Substitutions in a nanobody designed against a Fusobacterium antitoxin

The target is an antitoxin from Fusobacterium.

Target sequence: MVLKFHYIKNKNNIFQSCEVNEKYKFISFYLHNPIDCKNFLKFTKKALEENLKKDISGEAVAAELDIEENKIIIYDIDTYFDGDEPDELLEIKKEDLIYILDRWIKFLEKPITDENYEEIFEMEDPVVKVLKDGKYVII

Starting nanobody, numbered sequentially rather than by an antibody scheme: QLQLVESGGGLVQAGGSMRLSCAASGTFIIIIMGWHRQAPGKQRELVAKIRGEILTYDDSVKGRFTISRDNTKNTVYLQMNSLKVEDTAVYYCAALAQGEGTDLYWGQGTQVTVSS

Backbone model:
């Protein structure tokens, strides 16, 4: 999985964005929490580092820490609220998500001095599963 | 620490109407708010929700139930018309809200009993 942290320029606005392959879109959705983004991400990072039994869901996606498997399961927030089984889910190693969060928080805290600045880095591919015929299959 | 205060509920005859309300206390930002219900021996299921301007209903209640919101009071309402015996359940208000983190909160539940 290749991640790009960069800036998107709108008429009078500039904001940080994380670009990933569409297959891994739930990672980008998790990082783009429009409400109090830095505080949420710092809370999440601490909860993951300390294995806290806290709800770490964002605005667009739910997230569940599996302590025994040392992984985070990310899926659509509407499915979480509805109490349905997710049609698609992403599984990422806890340590990989902590690294991405630490790096993203630092990027968000960076003064904007060059609107063309970007950070490109690679992580191990998360596992993406889709529900087919009552069973999850890796894609 | 978000508290959901449900009101309404009780006994009503089939074909009747009832209104539930749910008020969220605090300065939390509400992302999704709505109702689930749990009939005896069944799993809890979504009835209706509001996310931004989008209203979603379970197929079994479409055209009979209406969800609405008063943002000035952080309150949602469920207007239930043409009630059926099959609507008998405990109705739970639910809110997905952002405080320090994002959490799913539940009300205590209110019994709705529809008699034939």
């Amino acid at each position: 999985m290749v991640l790009k942290f960069h800036y998107i320029k709108n008429k009078n606005n500039i904001f940080q964005s994380c670009e990933v392959n569409e297959k891994y879109k739930f990672i980008s959705f998790y990082l783009h929490n429009p409400i109090d983004c830095k505080n949420f991400l710092k809370f999440t990072k601490k909860a993951l580092e300390e294995n806290l039994k806290k709800d770490i869901s964002g605005e667009a996606v739910a997230a569940e820490l599996d302590i025994e498997e040392n992984k985070i399961i990310i899926y659509d927030i509407d499915t979480y609220f509805d109490g349905d089984e997710p049609d698609e889910l992403l599984e990422i190693k806890k340590e990989d998500l902590i690294y991405i969060l630490d790096r993203w928080i630092k990027f968000l805290e960076k003064p904007i001095t060059d609107e063309n600045y970007e950070e490109i880095f690679e992580m191990e591919d998360p596992v993406v599963k889709v529900l087919k015929d009552g069973k999850y299959v890796i894609i | 620490q978000l508290q959901l205060v449900e009101s309404g509920g009780g006994l009503v005859q089939a074909g009747g109407s009832m209104r539930l309300s749910c008020a969220a206390s605090g300065t939390f930002i509400i992302i999704i708010m709505g109702w689930h219900r749990q009939a005896p021996g069944k799993q809890r299921e979504l009835v209706a929700k509001i996310r931004g301007e989008i209203l979603t209903y379970d197929d079994s209640v479409k055209g009979r139930f209406t969800i609405s919101r008063d943002n000035t009071k952080n309150t949602v309402y469920l207007q239930m018309n043409s009630l059926k015996v099959e609507d008998t359940a405990v109705y739970y208000c639910a809110a997905l809200a952002q405080g320090e983190g994002t959490d799913l909160y539940w009300g205590q539940g209110t019994q709705v009993t529809v008699s034939s």

All structures are computer models, and the effects on binding are predicted from their interfaces rather than measured.

The first variant combines I29F and M33V in CDR1 with G101F in CDR3. In the starting binder, Ile29 rests against target Ile35, Met33 only grazes target Phe81, and Gly101 scarcely reaches target Phe40 and Phe43. In short, the combination is predicted to bind better, and it becomes the incumbent, the design on which further substitutions are made. Phe29 and Val33 keep the contacts of their predecessors, whereas Phe101 lies against target Phe43, Ala47, Lys54 and Ile56. A ring covering this largely nonpolar patch plausibly explains the gain, although no substitution is tested alone.

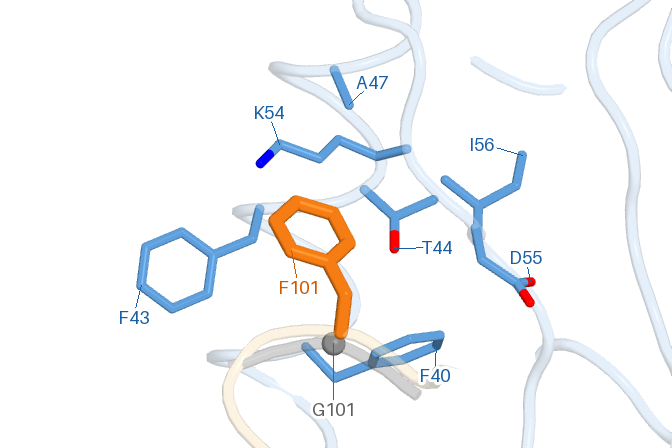
G101F near target Phe43, Ala47, Lys54 and Ile56, with the old residue in gray, the new side chain in orange and target residues in blue. Throughout, dashed lines are the polar contacts of just the one model drawn; the text goes by what most predictions agree on, which may be fewer bonds.

The next variant carries I31Q and G34L in CDR1 and T102H in CDR3. Binder Ile31 contacts target Glu59, Gly34 lightly touches target Phe81, and Thr102 sits against target Ser57 and hydrogen-bonds to its backbone. Predicted binding after these substitutions is far weaker, and the incumbent stays. The variant cannot be placed reliably on the target, so its contacts are unknown. Each substitution adds bulk, which makes crowding a possible cause.

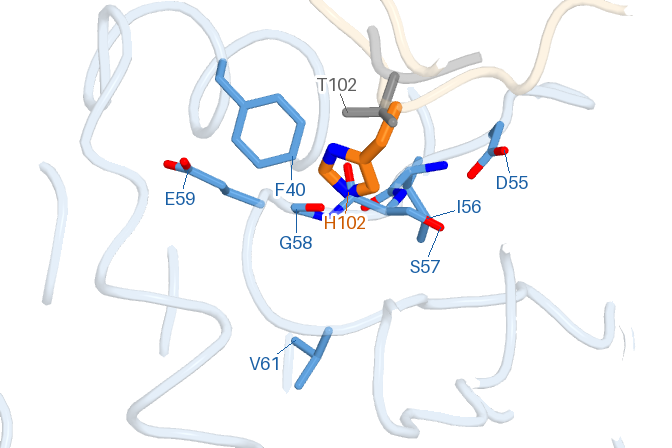
T102H, with the variant laid onto the incumbent's pose, beside target Asp55, Ser57, Gly58 and Glu59.

R51Y, D103Y and L104Y place tyrosines in CDR2 and CDR3. Binder Arg51 forms a salt bridge with target Asp78 and a hydrogen bond to the backbone of target Glu59. Binder Asp103 lies near the similarly charged target Asp55, and Leu104 contacts target Phe81. For this binder, the set is predicted to hinder binding severely and is dropped. No dependable bound arrangement emerges. Any relief of charge repulsion may be outweighed by the loss of the arginine's bonds or by the difficulty of fitting the rings.

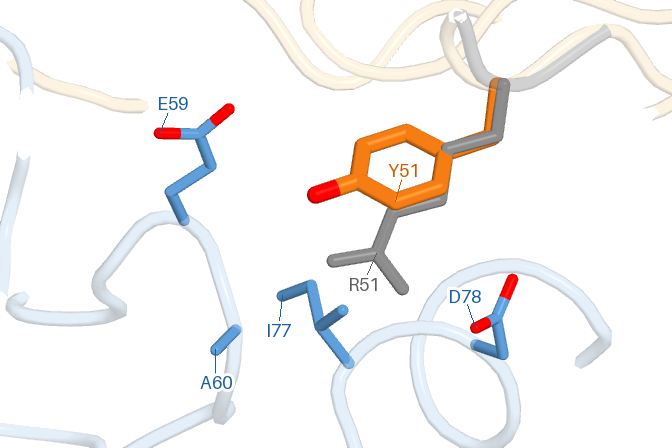
R51Y, superimposed on the incumbent's pose, with target Glu59, Ala60, Ile77 and Asp78.

F29Y adds a hydroxyl to the CDR1 ring that rests on target Ile35. The predicted result is essentially no change in binding, so Phe29 is retained. Tyr29 keeps the Ile35 contact and also touches and hydrogen-bonds to target Glu59. The new bond may only repay the cost of stripping water from the hydroxyl and the carboxylate.

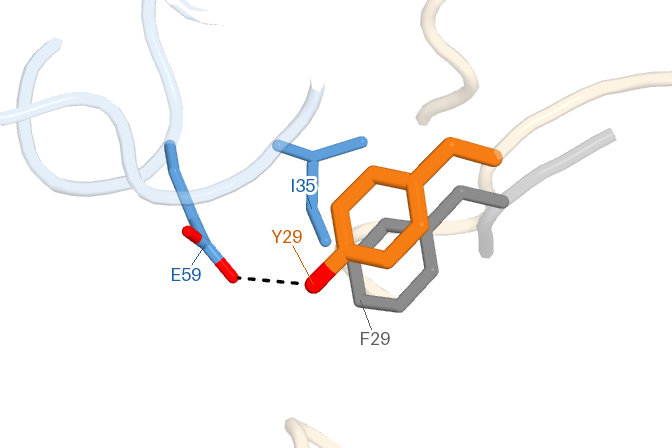
F29Y beside target Ile35 and Glu59.

L96V, Q98Y and F101H all fall in CDR3. Binder Leu96 contacts target Ile77 and Tyr80, Gln98 contacts target Ile35, and Phe101 covers target Phe43, Ala47, Lys54 and Ile56. Modelled binding after these substitutions is about the same, and none is carried forward. Val96 adds target Phe81 to its neighbours and Tyr98 adds target Phe40, but His101 keeps only Phe43, which binder Glu100 no longer touches. Gains at positions 96 and 98 may offset a loss at 101.

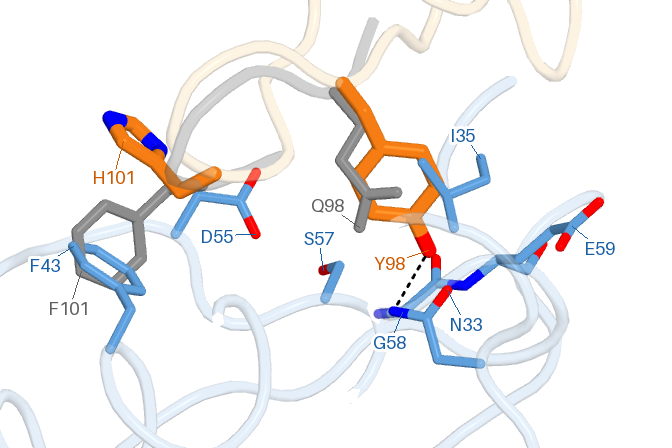
Q98Y and F101H among target Ile35, Phe43, Asp55 and Ser57.

T102K puts a long, positively charged side chain in place of the threonine that lies on target Ser57 and bonds to its backbone. For this binder, T102K is expected to hinder binding greatly, and it is not kept. Lys102 reaches target Gly58 and Glu59, forming a salt bridge with the latter, but leaves Ser57. Binder Ile31, Glu100 and Phe101 also lose touch with target Glu59, Phe43 and Ala47, respectively. The new charge pair apparently cannot replace threonine's close fit to this target loop.

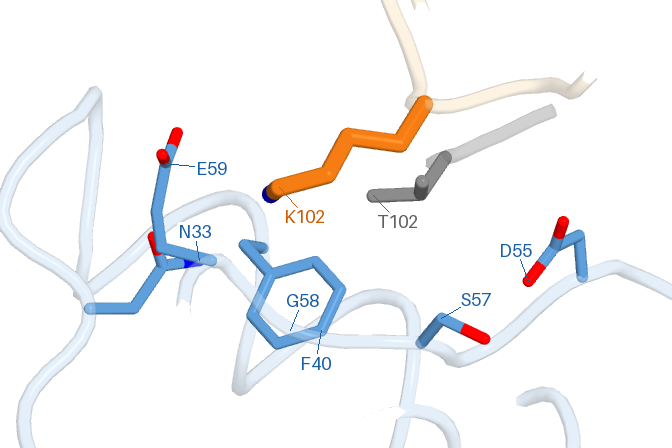
T102K beside target Asp55, Ser57, Gly58 and Glu59.

R51K replaces the CDR2 arginine that pairs with target Asp78 and bonds to the backbone of target Glu59. In brief, binding is expected to be about unchanged, and Arg51 stays. Lys51 lies against Asp78 and preserves the salt bridge without the backbone bond. This suggests that positive charge matters more here than arginine's extra hydrogen bonding.

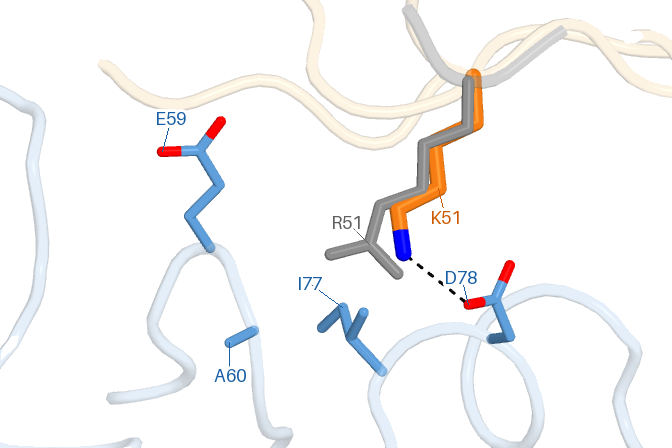
R51K with target Glu59, Ala60, Ile77 and Asp78.

Q98R changes the CDR3 glutamine that contacts target Ile35. Computed binding after Q98R is stronger, and the variant becomes the incumbent. Arg98 now lies against target Phe40 instead of Ile35. Its long side chain and flat, charged tip suit an aromatic neighbour, and the positive charge may also be favored by the acidic residues in this part of the target.

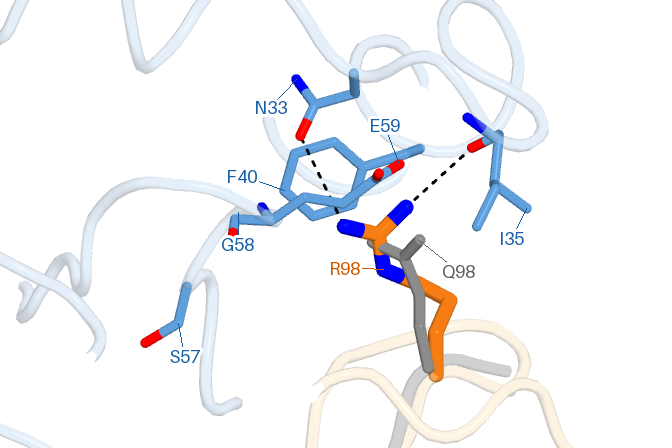
Q98R near target Ile35, Phe40, Ser57 and Glu59.

F101Y adds a hydroxyl to the CDR3 ring, which in this incumbent touches target Phe43, Ala47 and Lys54. The predicted result is better binding, and this variant takes over as incumbent. Tyr101 keeps those contacts, reaches target Ile56 and hydrogen-bonds to the backbone of Phe43. The hydroxyl probably anchors a ring that already fits the patch. In this model, binder Arg98 also has a salt bridge with target Asp36 and a hydrogen bond to the backbone of target Ser57, so the benefit may extend along the loop.

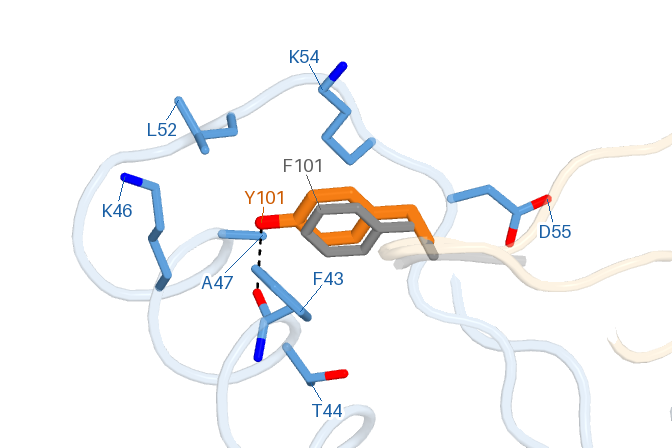
F101Y among target Phe43, Thr44, Ala47 and Lys54.

T102H is now made alone. The incumbent's Thr102 nestles against target Asp55 and Ser57, with a main-chain hydrogen bond to Asp55 and another bond to the Ser57 backbone. Predicted binding after T102H is far weaker, so threonine is retained. His102 still bonds to Ser57 and touches target Phe40 and Gly58, but loses Asp55. Binder Arg98 shifts from target Phe40 and Ser57 to Ile35 and Glu59, and Tyr101 loses target Ile56. The ring seems to displace the arginine, and, as with lysine, a larger residue here disturbs its neighbours.

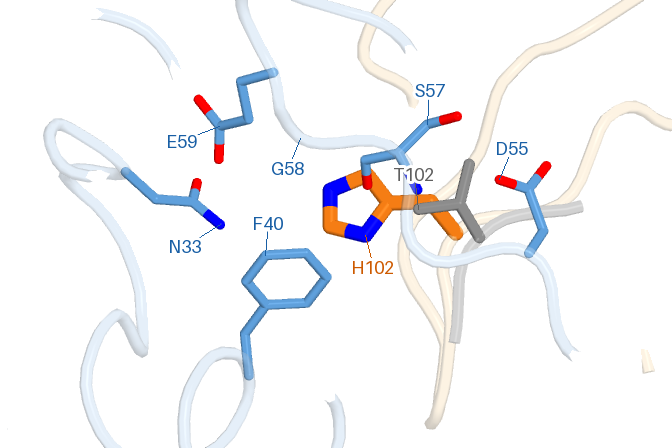
T102H with target Phe40, Asp55, Ser57 and Gly58.

Another variant combines F29K, R98L and Y101F. Binder Phe29 contacts target Ile35 and Glu59, Arg98 engages target Asp36, Phe40 and Ser57, and Tyr101 occupies the patch around target Phe43. For this binder, the combination is predicted to hinder binding strongly and is discarded. Lys29 keeps Ile35 and forms a salt bridge with Glu59, Leu98 touches only Ile35, and Phe101 retains just target Phe43 and Lys54. Binder Thr102 lets go of target Asp55, which now has the like charge of binder Asp103 nearby. Giving up both Arg98 and Tyr101 probably loosens CDR3, though the share of each substitution is unresolved.

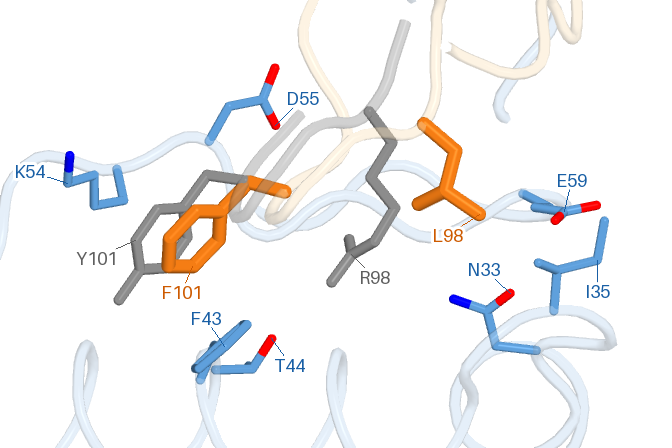
Y101F and R98L near target Ile35, Phe43, Lys54 and Asp55.

R98Y puts an uncharged ring where arginine pairs with target Asp36, rests on Phe40 and bonds to the Ser57 backbone. In short, this variant is predicted to bind worse, and the incumbent stands. Tyr98 contacts target Ile35, Asp36 and Phe40 and hydrogen-bonds to Asp36, but the salt bridge and the Ser57 bond are gone. Elsewhere, binder Glu100 leaves target Phe43, Tyr101 loses its backbone bond and its contact with target Ala47, and Asp103 approaches target Asp55. Tyrosine appears to take over only part of arginine's role.

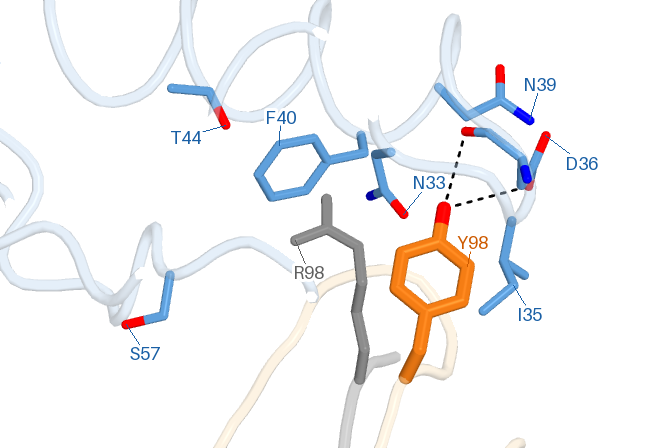
R98Y beside target Ile35, Asp36, Phe40 and Ser57.

R98L exchanges the same arginine, with its links to target Asp36, Phe40 and Ser57, for a purely nonpolar residue. Modelled binding after R98L is far weaker, and Arg98 remains. Leu98 reaches only target Ile35, and binder Glu100, Tyr101 and Asp103 change as they do with tyrosine. The larger penalty may arise because leucine keeps neither the Phe40 contact nor any bond to Asp36.

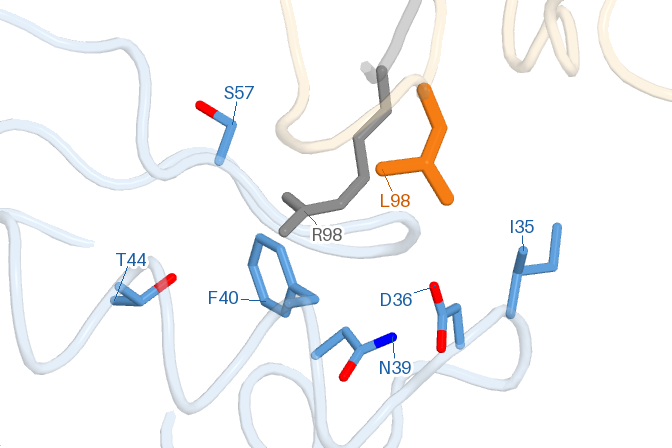
R98L with target Ile35, Asp36, Phe40 and Ser57.

R98I replaces the arginine spanning target Asp36, Phe40 and Ser57 with a side chain that branches close to the backbone. For this binder, R98I is expected to hinder binding severely, and it is set aside. Ile98 merely brushes target Asn33, and the same changes recur along CDR3. Together with the leucine result, this suggests that the site requires reach and polar bonding, which a short hydrophobic residue cannot supply.

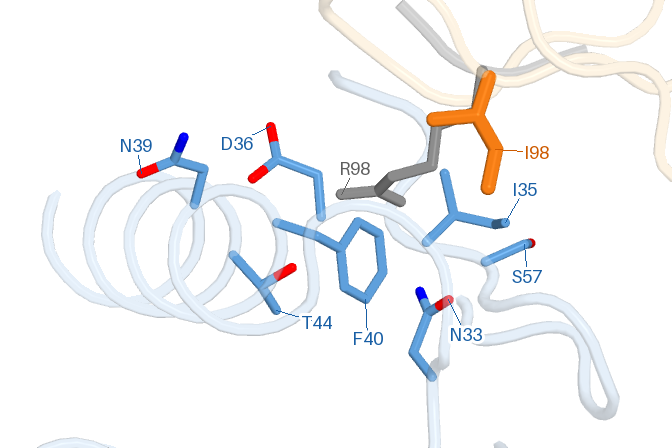
R98I near target Asn33, Ile35, Asp36 and Phe40.

K49Y in CDR2 is combined with R98S and T102L in CDR3. Binder Lys49 forms salt bridges with target Asp78 and Asp82 and lies against Phe81. Arg98 engages target Asp36, Phe40 and Ser57, and Thr102 bonds to target Asp55 and Ser57. The predicted result is far worse binding, leaving the incumbent unchanged. The modelled complex is too uncertain for contacts to be assigned. The loss of salt bridges and hydrogen bonds in both loops is a plausible cause.

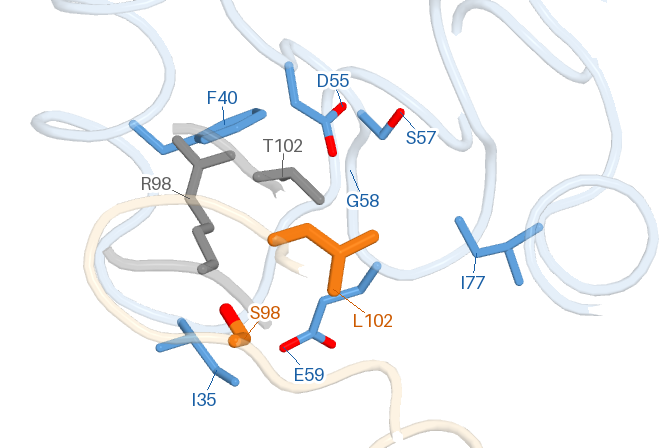
T102L and R98S, overlaid on the incumbent's pose, with target Ile35, Phe40, Asp55 and Ser57.

K49R, A94L and Y101V are made together. Binder Lys49 pairs with target Asp78 and Asp82, Ala94 contacts target Phe81, and Tyr101 covers target Phe43, Ala47, Lys54 and Ile56. Computed binding after these substitutions is far weaker, and none is kept. Arg49 preserves the salt bridges and Leu94 still meets Phe81, but Val101 touches only Phe43. Binder Arg98 gains a salt bridge with target Glu59 while losing its Ser57 bond, and Thr102 loses its main-chain bond to target Asp55. Removing the ring at 101 is a likely contributor, although crowding by Leu94 cannot be excluded.

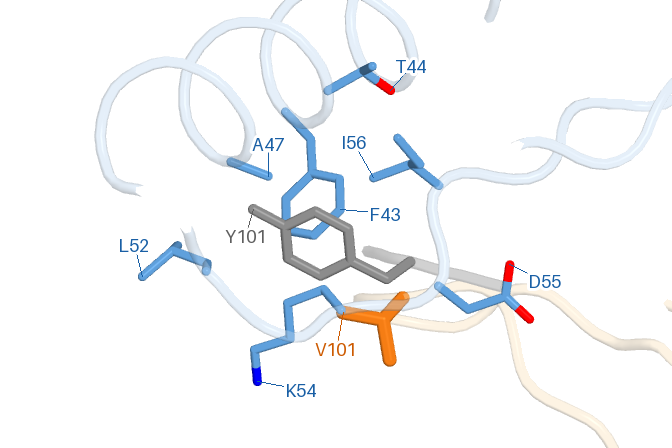
Y101V among target Phe43, Ala47, Lys54 and Ile56.

The best design overall carries I29F, M33V, Q98R and G101Y. It is predicted to bind far better than the starting nanobody, and its interface is modelled with confidence.

Its sequence: QLQLVESGGGLVQAGGSMRLSCAASGTFFIIIVGWHRQAPGKQRELVAKIRGEILTYDDSVKGRFTISRDNTKNTVYLQMNSLKVEDTAVYYCAALARGEYTDLYWGQGTQVTVSS

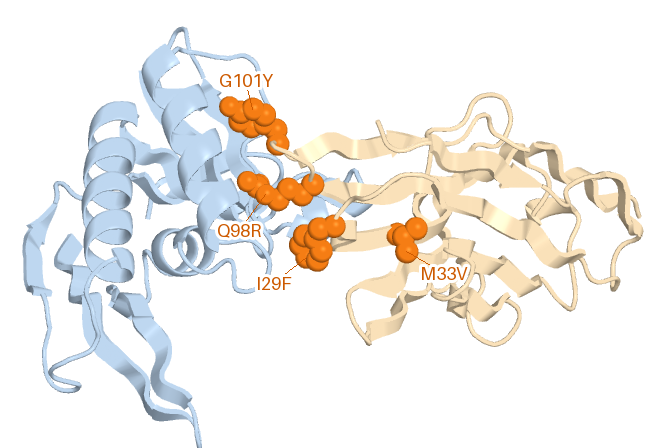
The whole final complex, with the target in pale blue, the binder in pale orange and the side chains that differ from the start as orange spheres.

Against this target, the predictions favor a CDR3 with arginine at 98, tyrosine at 101 and threonine at 102. Position 98 does best with a long, positive side chain that reaches target Asp36, Phe40 and Ser57. Position 101 favors an aromatic ring over target Phe43, Ala47, Lys54 and Ile56, preferably with a hydroxyl for the Phe43 backbone. Position 102 appears to need a small polar residue that fits against target Asp55 and Ser57.

The models also place binder Ile32, His36, Leu46, Ala94 and Leu104 around target Phe81, and Leu96 on target Ile77 and Tyr80, although none of these mostly nonpolar positions is varied alone. Beside them, positive residues at binder positions 49 and 51 complement target Asp78 and Asp82. Lysine and arginine serve about equally at 51, as do phenylalanine and tyrosine at 29. The predictions argue against leucine or isoleucine at 98, and less strongly tyrosine, against lysine or histidine at 102, and more tentatively against adding bulk at several interface positions at once. They give no reason to pursue a new salt bridge or hydrogen bond at the expense of the existing CDR3 contacts.